Engineer: The target is the bacterial transcription antitermination protein NusG: MARQINTGERNWYAIHTYAGYEDNVARNLKQRIQSLAKEDKIFNVIVPKEKKIKIRGGKRETIEEKIYPGYVLVEMIVTDDSWYVVRNTPSVTGFIGAGTIPTPLSKEEVDSLMKRMGWSV

The starting antibody Fv, with heavy (HC) and light (LC) chains each numbered sequentially, is: VH: EVQLVESGGGLVKPGGSLKLSCAASGFTVSSYSMSWVRQTPEKRLEWVAMIYHNGSEKYYPDSVKGRFTISRDNAKNTLYLQMSSLRSEDTAMYYCARRDFAGAFEYWGQGTLVTVSS VL: DIQMTQSPASQSASLGESVTITCLASQTIYTALAWYQQKPGKSPQLLIYAASKLGDGVPSRFSGSGSGTKFSFKISSLQAEDFVSYYCQQYFNTLTTFGGGTKLEIK

Predicted structure:
Amino acid sequence: MARQINTGERNWYAIHTYAGYEDNVARNLKQRIQSLAKEDKIFNVIVPKEKKIKIRGGKRETIEEKIYPGYVLVEMIVTDDSWYVVRNTPSVTGFIGAGTIPTPLSKEEVDSLMKRMGWSV
Amino acid sequence: EVQLVESGGGLVKPGGSLKLSCAASGFTVSSYSMSWVRQTPEKRLEWVAMIYHNGSEKYYPDSVKGRFTISRDNAKNTLYLQMSSLRSEDTAMYYCARRDFAGAFEYWGQGTLVTVSS
Amino acid sequence: DIQMTQSPASQSASLGESVTITCLASQTIYTALAWYQQKPGKSPQLLIYAASKLGDGVPSRFSGSGSGTKFSFKISSLQAEDFVSYYCQQYFNTLTTFGGGTKLEIK
């Protein structure tokens, strides 16, 4: 039976970063995936953002806000090697999860975040 | 329209047992990590149990470990807290709460009162 | 355990004033902090998550700031419905803990 914590499965995970470094982490991790040839284990890196319209002084502005500051989403199969690549990316402070084991997001959690970003799932 | 409705609270003597229920609607309980949080008469909030969305990982603080068991019934979309060996310090309003992926509690029920008294 | 020290325990203020509530964590929790409002006889409601991000539908007079160990929650231009209780929560680890609460009372 497939469980979300099965390290052989492709799941979405959340990683912690220093606040304000989310986009830097995403760029650096994408570069590290390529340079360390881990595209077969680490598939997507997303900083979850949503568009909002604000009115300031009678002017309409479209801004893009992080849905969850301090977090980056990573779609991956967790192995010792893939974990190491992600965890050792500069400004990553860890995976969300119990103890040392990364905890995957459920499909419904992922779908909810993707919907807020305006993405098709 | 996420809703959580707790029930099963009441008066119980020290050493007794009680099972709390939390009926969930507007979402599938097995899709989210769920928690029980209690509020003491002194208005202090304490987390007392969490069940991870996979259903097998459960966590408790030391104050209730071994005495409380969180569980769920996916067919009934219902969360439970089995409490045993109850003590006077377990007297509290017990809330069930839906946890976001990072650990904040987005949705809370209205609570059910548990009083442990001689 | 990560201890959360919330201050003050109570605060008096007038309509239209601003107040600031603080929480101190016993170790760094980065930005894994939430603020809750609790009206008498009701359950807590999430106002702020990730230290500074407002929940959906939360009025802009509420704000949060901080990272690491020191966090602030501010209410600008107090309205009558704001004179209730407030709690912080650290959710950095599974053993999540709350501050002791602040009761906000009208002068």

Analyst: Every structure and binding outcome here is a computed prediction, with no experiment behind it.

Engineer: Round one pairs HC R99E with LC A32L. HC Arg99 grazes target Glu109, and LC Ala32 grazes target His16 and Tyr71. How would you characterise the impact on the bound state?

Analyst: It is predicted to be greatly destabilised, with no reliable pose emerging. Glutamate may repel Glu109, or leucine may crowd the target's rings, but the two effects can't be separated. The starting design remains the parent.

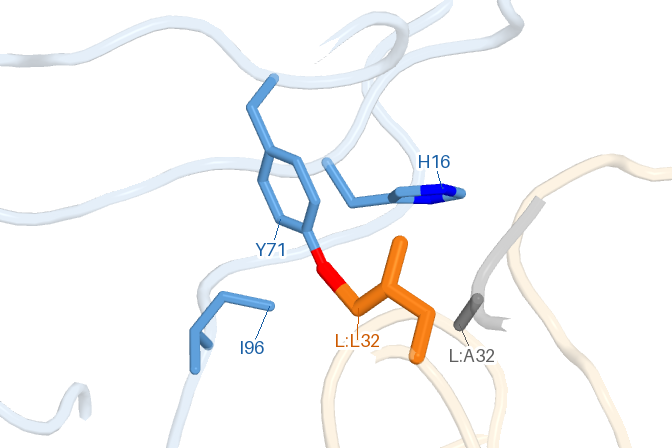
LC A32L near target His16, Tyr71 and Ile96, with the old side chain gray, the new one orange and target residues blue. Here and below, any dashes link polar atoms that lie close in one sampled model; the description keeps to bonds found in a majority of the models.

Engineer: Next is HC A104T in CDR-H3, where alanine just brushes target Tyr68. Should I prioritize it when choosing which binders to make?

Analyst: No, predicted binding falls sharply. The threonine makes no lasting target contact, and both LC Ala50 and LC Tyr91 lose touch with Tyr68. HC Phe101 gains a backbone hydrogen bond to target Glu109, while LC Asp56 ends up near the like-charged target Glu50. The larger side chain probably shifts how the chains sit around Tyr68.

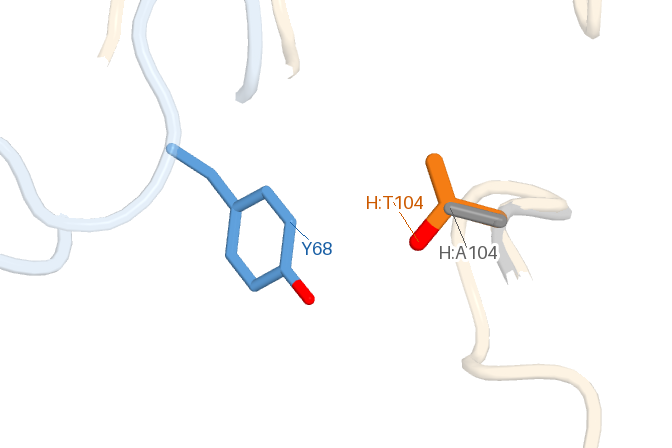
HC A104T beside target Tyr68.

Engineer: HC Tyr59, in CDR-H2, rests against target Ala98. If we swap in Y59G, does the binder hold on any differently?

Analyst: Not really; the modelled hold is about the same. Glycine gives up the Ala98 contact, which suggests that contact contributes little. The parent keeps its tyrosine.

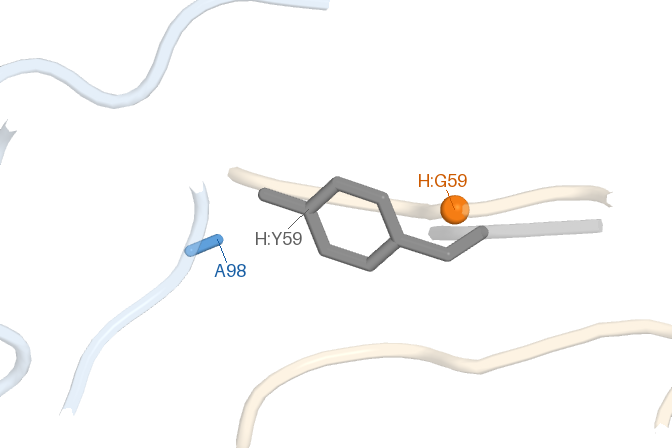
HC Y59G beside target Ala98.

Engineer: LC Phe92, in CDR-L3, has only a glancing contact with target His16. Is the interaction likely to be reinforced by F92L?

Analyst: Yes, it is predicted to be reinforced, and this variant becomes the parent. Leucine has no consistent contact with the target, so the contacts don't explain the gain.

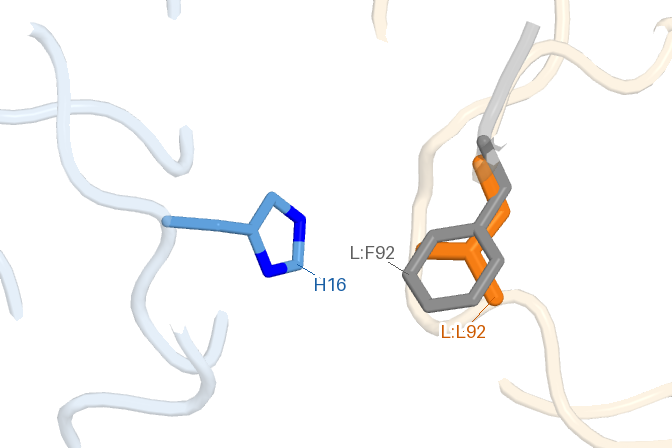
LC F92L beside target His16.

Engineer: Back to HC Ala104 and its light touch on target Tyr68. Is the A104N variant a weaker or stronger partner?

Analyst: Weaker, the prediction suggests, so the parent stands. Like threonine, asparagine fails to engage the target and costs LC Ala50 its packing and LC Tyr91 its hydrogen bond with Tyr68. Both replacements are larger and more polar than alanine, so I infer that this spot suits a small, nonpolar side chain.

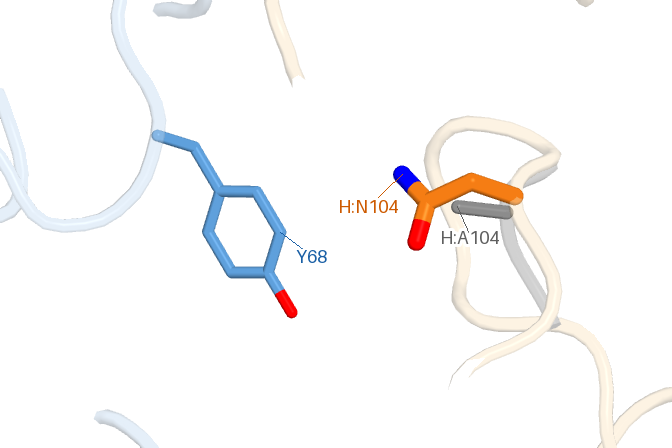
HC A104N beside target Tyr68.

Engineer: Now HC F101N with LC Y49F. HC Phe101, in CDR-H3, sits against target Ala14, Tyr68, Tyr71 and Leu113. LC Tyr49, a framework residue, lies against Tyr68 and hydrogen-bonds to the backbone of target Ile67. Might this variant bind more poorly?

Analyst: Yes, much poorer binding is expected, and the complex has no trustworthy pose. A small, polar asparagine is probably a bad filler for that hydrophobic patch, and phenylalanine lacks Tyr49's hydroxyl. Neither substitution can be blamed alone.

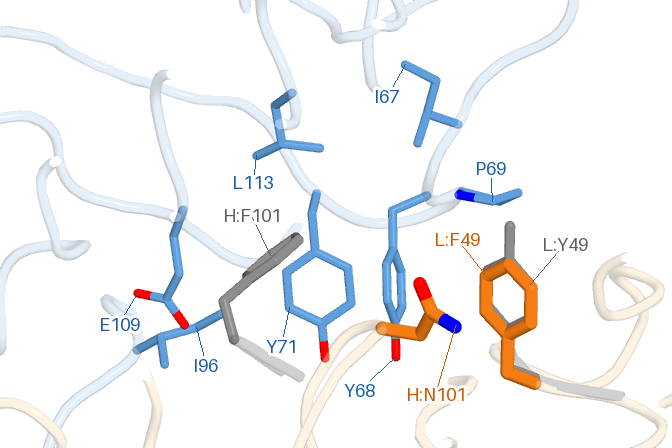
HC F101N and LC Y49F laid onto the parent's pose, with target Ile67, Tyr68, Pro69, Tyr71, Ile96, Glu109 and Leu113.

Engineer: This round combines HC S31Y and HC Y52K. Ser31, in CDR-H1, hydrogen-bonds through its backbone to target Ser106, and both touches and hydrogen-bonds to target Glu108. Tyr52, in CDR-H2, leans on target Ala98 and Thr103. What happens to the bound state?

Analyst: It is heavily destabilised in the prediction, and its geometry is uncertain. Tyrosine may be too big for the serine's place, or lysine may be a poor substitute for a flat ring against uncharged residues. Both are dropped.

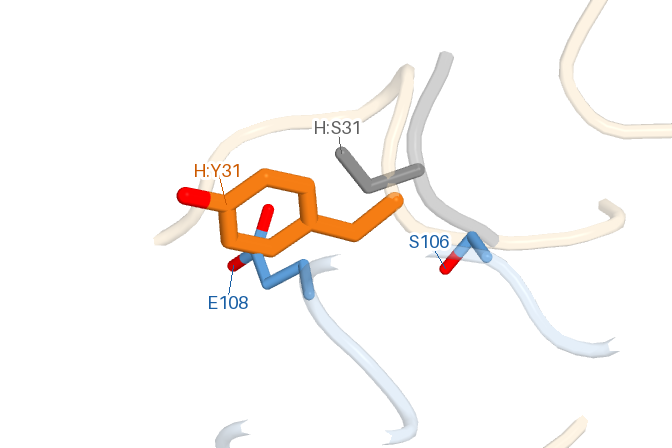
HC S31Y laid onto the parent's pose, beside target Ser106 and Glu108.

Engineer: LC Tyr49 still contacts target Tyr68 and the Ile67 backbone. Should I prioritize LC Y49H?

Analyst: There's no particular reason to; predicted binding is about unchanged, and the parent stays. Histidine keeps a ring against Tyr68 but loses the Ile67 hydrogen bond. HC Asp100 and HC Ala102 let go of Tyr68, while HC Tyr52 gains a hydrogen bond to the target Ala98 backbone. The Ile67 bond therefore seems dispensable, at least with this rearrangement.

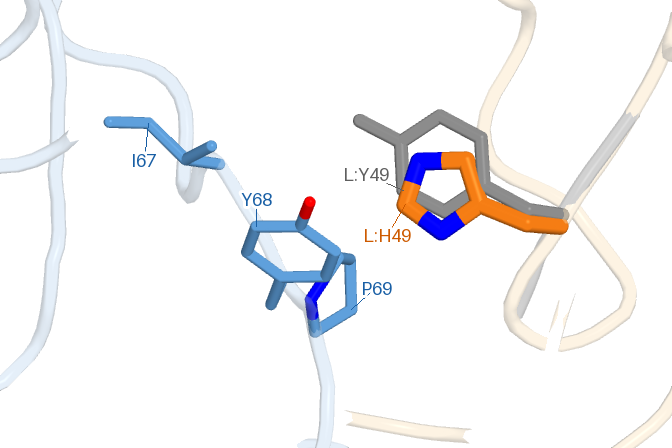
LC Y49H with target Ile67, Tyr68 and Pro69.

Engineer: Take HC H53W with HC F101M. His53, in CDR-H2, hydrogen-bonds to the target Pro104 backbone and touches target Ser106. Phe101 fills the patch around target Ala14, Tyr68, Tyr71 and Leu113. Does swapping these in change the hold?

Analyst: Yes, it is predicted to lose hold badly, with no dependable pose. Tryptophan may be too bulky to keep the backbone bond, and flexible methionine may fill the patch less well than a rigid ring. Either could be responsible, and neither is kept.

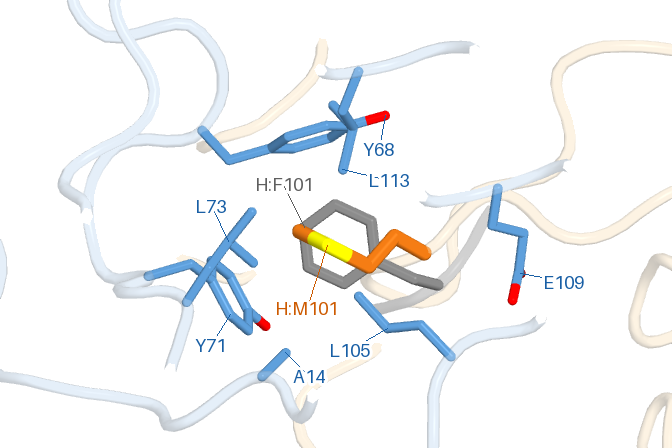
HC F101M with target Ala14, Tyr68, Tyr71, Leu73, Leu105, Glu109 and Leu113.

Engineer: Next come HC T28K and LC Y91F. HC Thr28, in CDR-H1, skims target Glu108, and LC Tyr91, in CDR-L3, hydrogen-bonds to target Tyr68. Are they likely to reinforce the interaction?

Analyst: Yes, the prediction has it reinforced, and both join the parent. LC Phe91 packs against Tyr68 in place of the hydrogen bond, so a nonpolar ring evidently can serve there. HC Lys28 still only skims Glu108, though its positive charge may suit that acidic neighbour. The credit can't be divided.

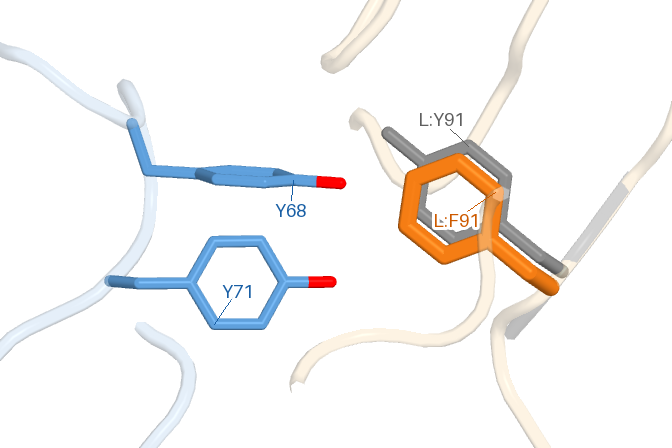
LC Y91F with target Tyr68 and Tyr71.

Engineer: Now HC S31R with HC A102L. Ser31 bonds to target Ser106 and Glu108, and Ala102, in CDR-H3, nestles against target Tyr68 and Tyr71. Is this a weaker or stronger partner?

Analyst: Far weaker, by the prediction, with no convincing pose, so the parent is unchanged. Arginine complements Glu108 in charge but may be too long for the site. Leucine's shape could also fit poorly against the tyrosines; the pair leaves that open.

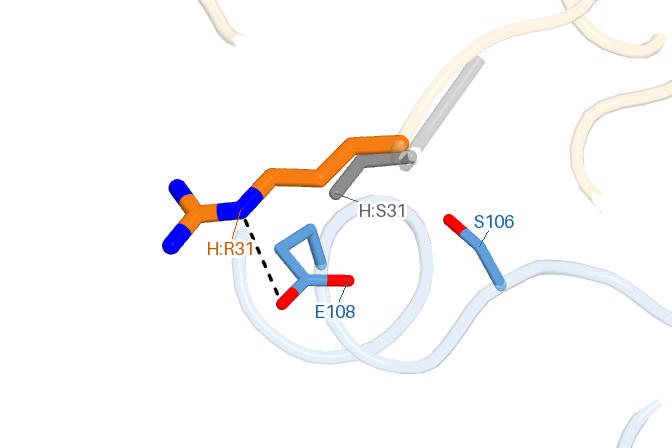
HC S31R beside target Ser106 and Glu108.

Engineer: What about HC A102I with LC Y30I? HC Ala102 contacts target Tyr68 and Tyr71, and LC Tyr30, in CDR-L1, contacts target Tyr18 and Thr93. Might this variant be expected to bind more poorly?

Analyst: No, it is expected to bind better, and it becomes the parent. HC Ile102 keeps both tyrosine contacts, so that position can take more bulk than alanine. LC Ile30 keeps its partners and adds target His16, while neighbouring LC Thr31 now hydrogen-bonds to His16 and touches target Ala19. HC Phe101 trades Tyr71 for target Leu73, and HC Asp100 releases Tyr68. A closer fit of CDR-L1 may explain the gain, but neither substitution is isolated.

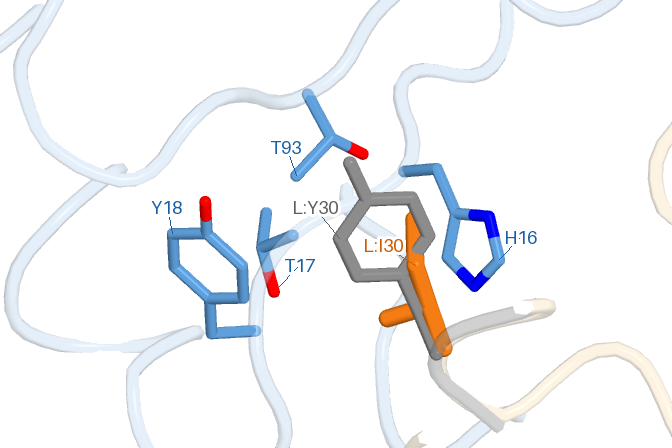
LC Y30I with target His16, Thr17, Tyr18 and Thr93.

Engineer: Then HC R99H with LC Y49W. HC Arg99 grazes target Glu109. LC Tyr49 lies against target Tyr68 and hydrogen-bonds to the Ile67 backbone and, in this parent, target Arg116. How does the bound state respond?

Analyst: It is predicted to be strongly destabilised, so neither is kept. HC His99 has no stable target contact. LC Trp49 retains the Ile67 and Tyr68 contacts but packs against Arg116 instead of hydrogen-bonding, and LC Ala50 gains contact with Tyr68. These modest shifts hardly explain so large a drop. Both variants replacing Arg99 fare badly, hinting that its charge or a role in shaping CDR-H3 matters, though each carries another substitution.

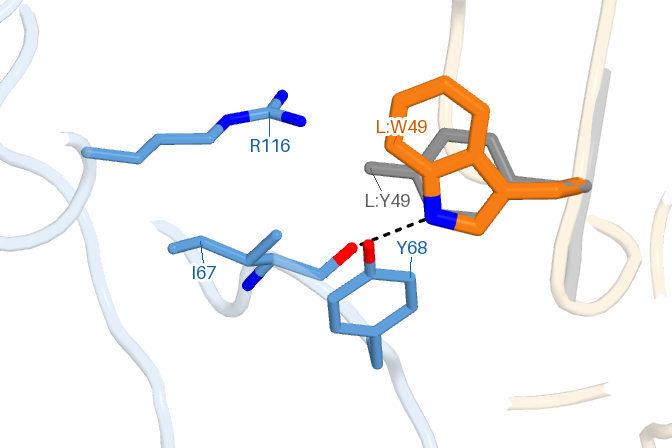
LC Y49W with target Ile67, Tyr68 and Arg116.

Engineer: Consider HC S31E with HC H53F. Ser31 hydrogen-bonds to target Ser106 and Glu108, while His53 bonds to the target Pro104 backbone and touches Ser106. Should I prioritize this pair?

Analyst: No, predicted binding falls steeply. Glu31 keeps the backbone bond to Ser106 but replaces the Glu108 hydrogen bond with a close approach of like charges. Phe53 lies along target Pro104, Leu105 and Ser106 without the histidine's hydrogen bond. HC Phe101 gains a backbone bond to target Glu109, but LC Thr31 loses target Ala19 and LC Tyr49 loses its Arg116 bond. Repulsion and lost hydrogen bonds plausibly outweigh the added packing.

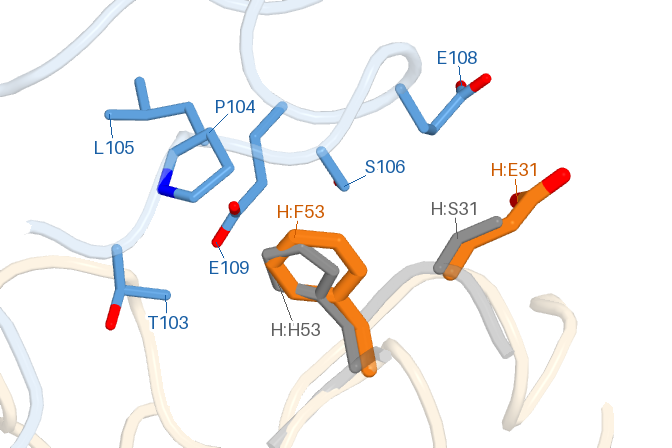
HC H53F and HC S31E with target Thr103, Pro104, Leu105, Ser106, Glu108 and Glu109.

Engineer: Which design comes out best overall?

Analyst: The one carrying HC T28K and A102I with LC Y30I, Y91F and F92L. Its predicted binding is far better than the start's, with a confidently modelled interface: VH: EVQLVESGGGLVKPGGSLKLSCAASGFKVSSYSMSWVRQTPEKRLEWVAMIYHNGSEKYYPDSVKGRFTISRDNAKNTLYLQMSSLRSEDTAMYYCARRDFIGAFEYWGQGTLVTVSS VL: DIQMTQSPASQSASLGESVTITCLASQTIITALAWYQQKPGKSPQLLIYAASKLGDGVPSRFSGSGSGTKFSFKISSLQAEDFVSYYCQQFLNTLTTFGGGTKLEIK

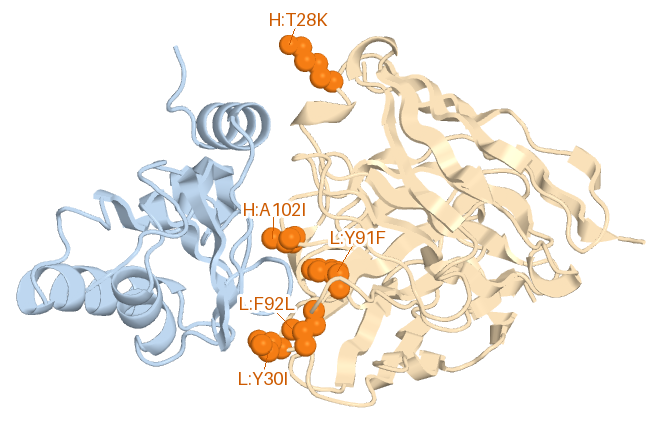
The final complex, with the target pale blue, the binder pale orange and side chains that differ from the start as orange spheres.

Engineer: So what does this target want from a binder?

Analyst: The predictions favor a hydrophobic centre: aromatic HC Phe101 against target Ala14, Tyr68, Leu73 and Leu105, and branched HC Ile102 against Tyr68 and Tyr71. A ring at LC 49, tyrosine or histidine, also meets Tyr68. LC Ile30 and Thr31 supply packing and a hydrogen bond around target His16 and Tyr18.

At the edges, they favor polar partners: small HC Ser31 for target Ser106 and Glu108, and HC His53 for the Pro104 backbone. In the best design, LC Lys53 forms salt bridges with target Glu50 and Glu65, and LC Asp56 with Arg116, though neither position was varied.

The clearest thing to avoid is a larger, polar residue at HC 104. On evidence from paired substitutions only, the predictions also discourage bulk or negative charge at HC 31 and replacing HC Arg99, His53 or Phe101.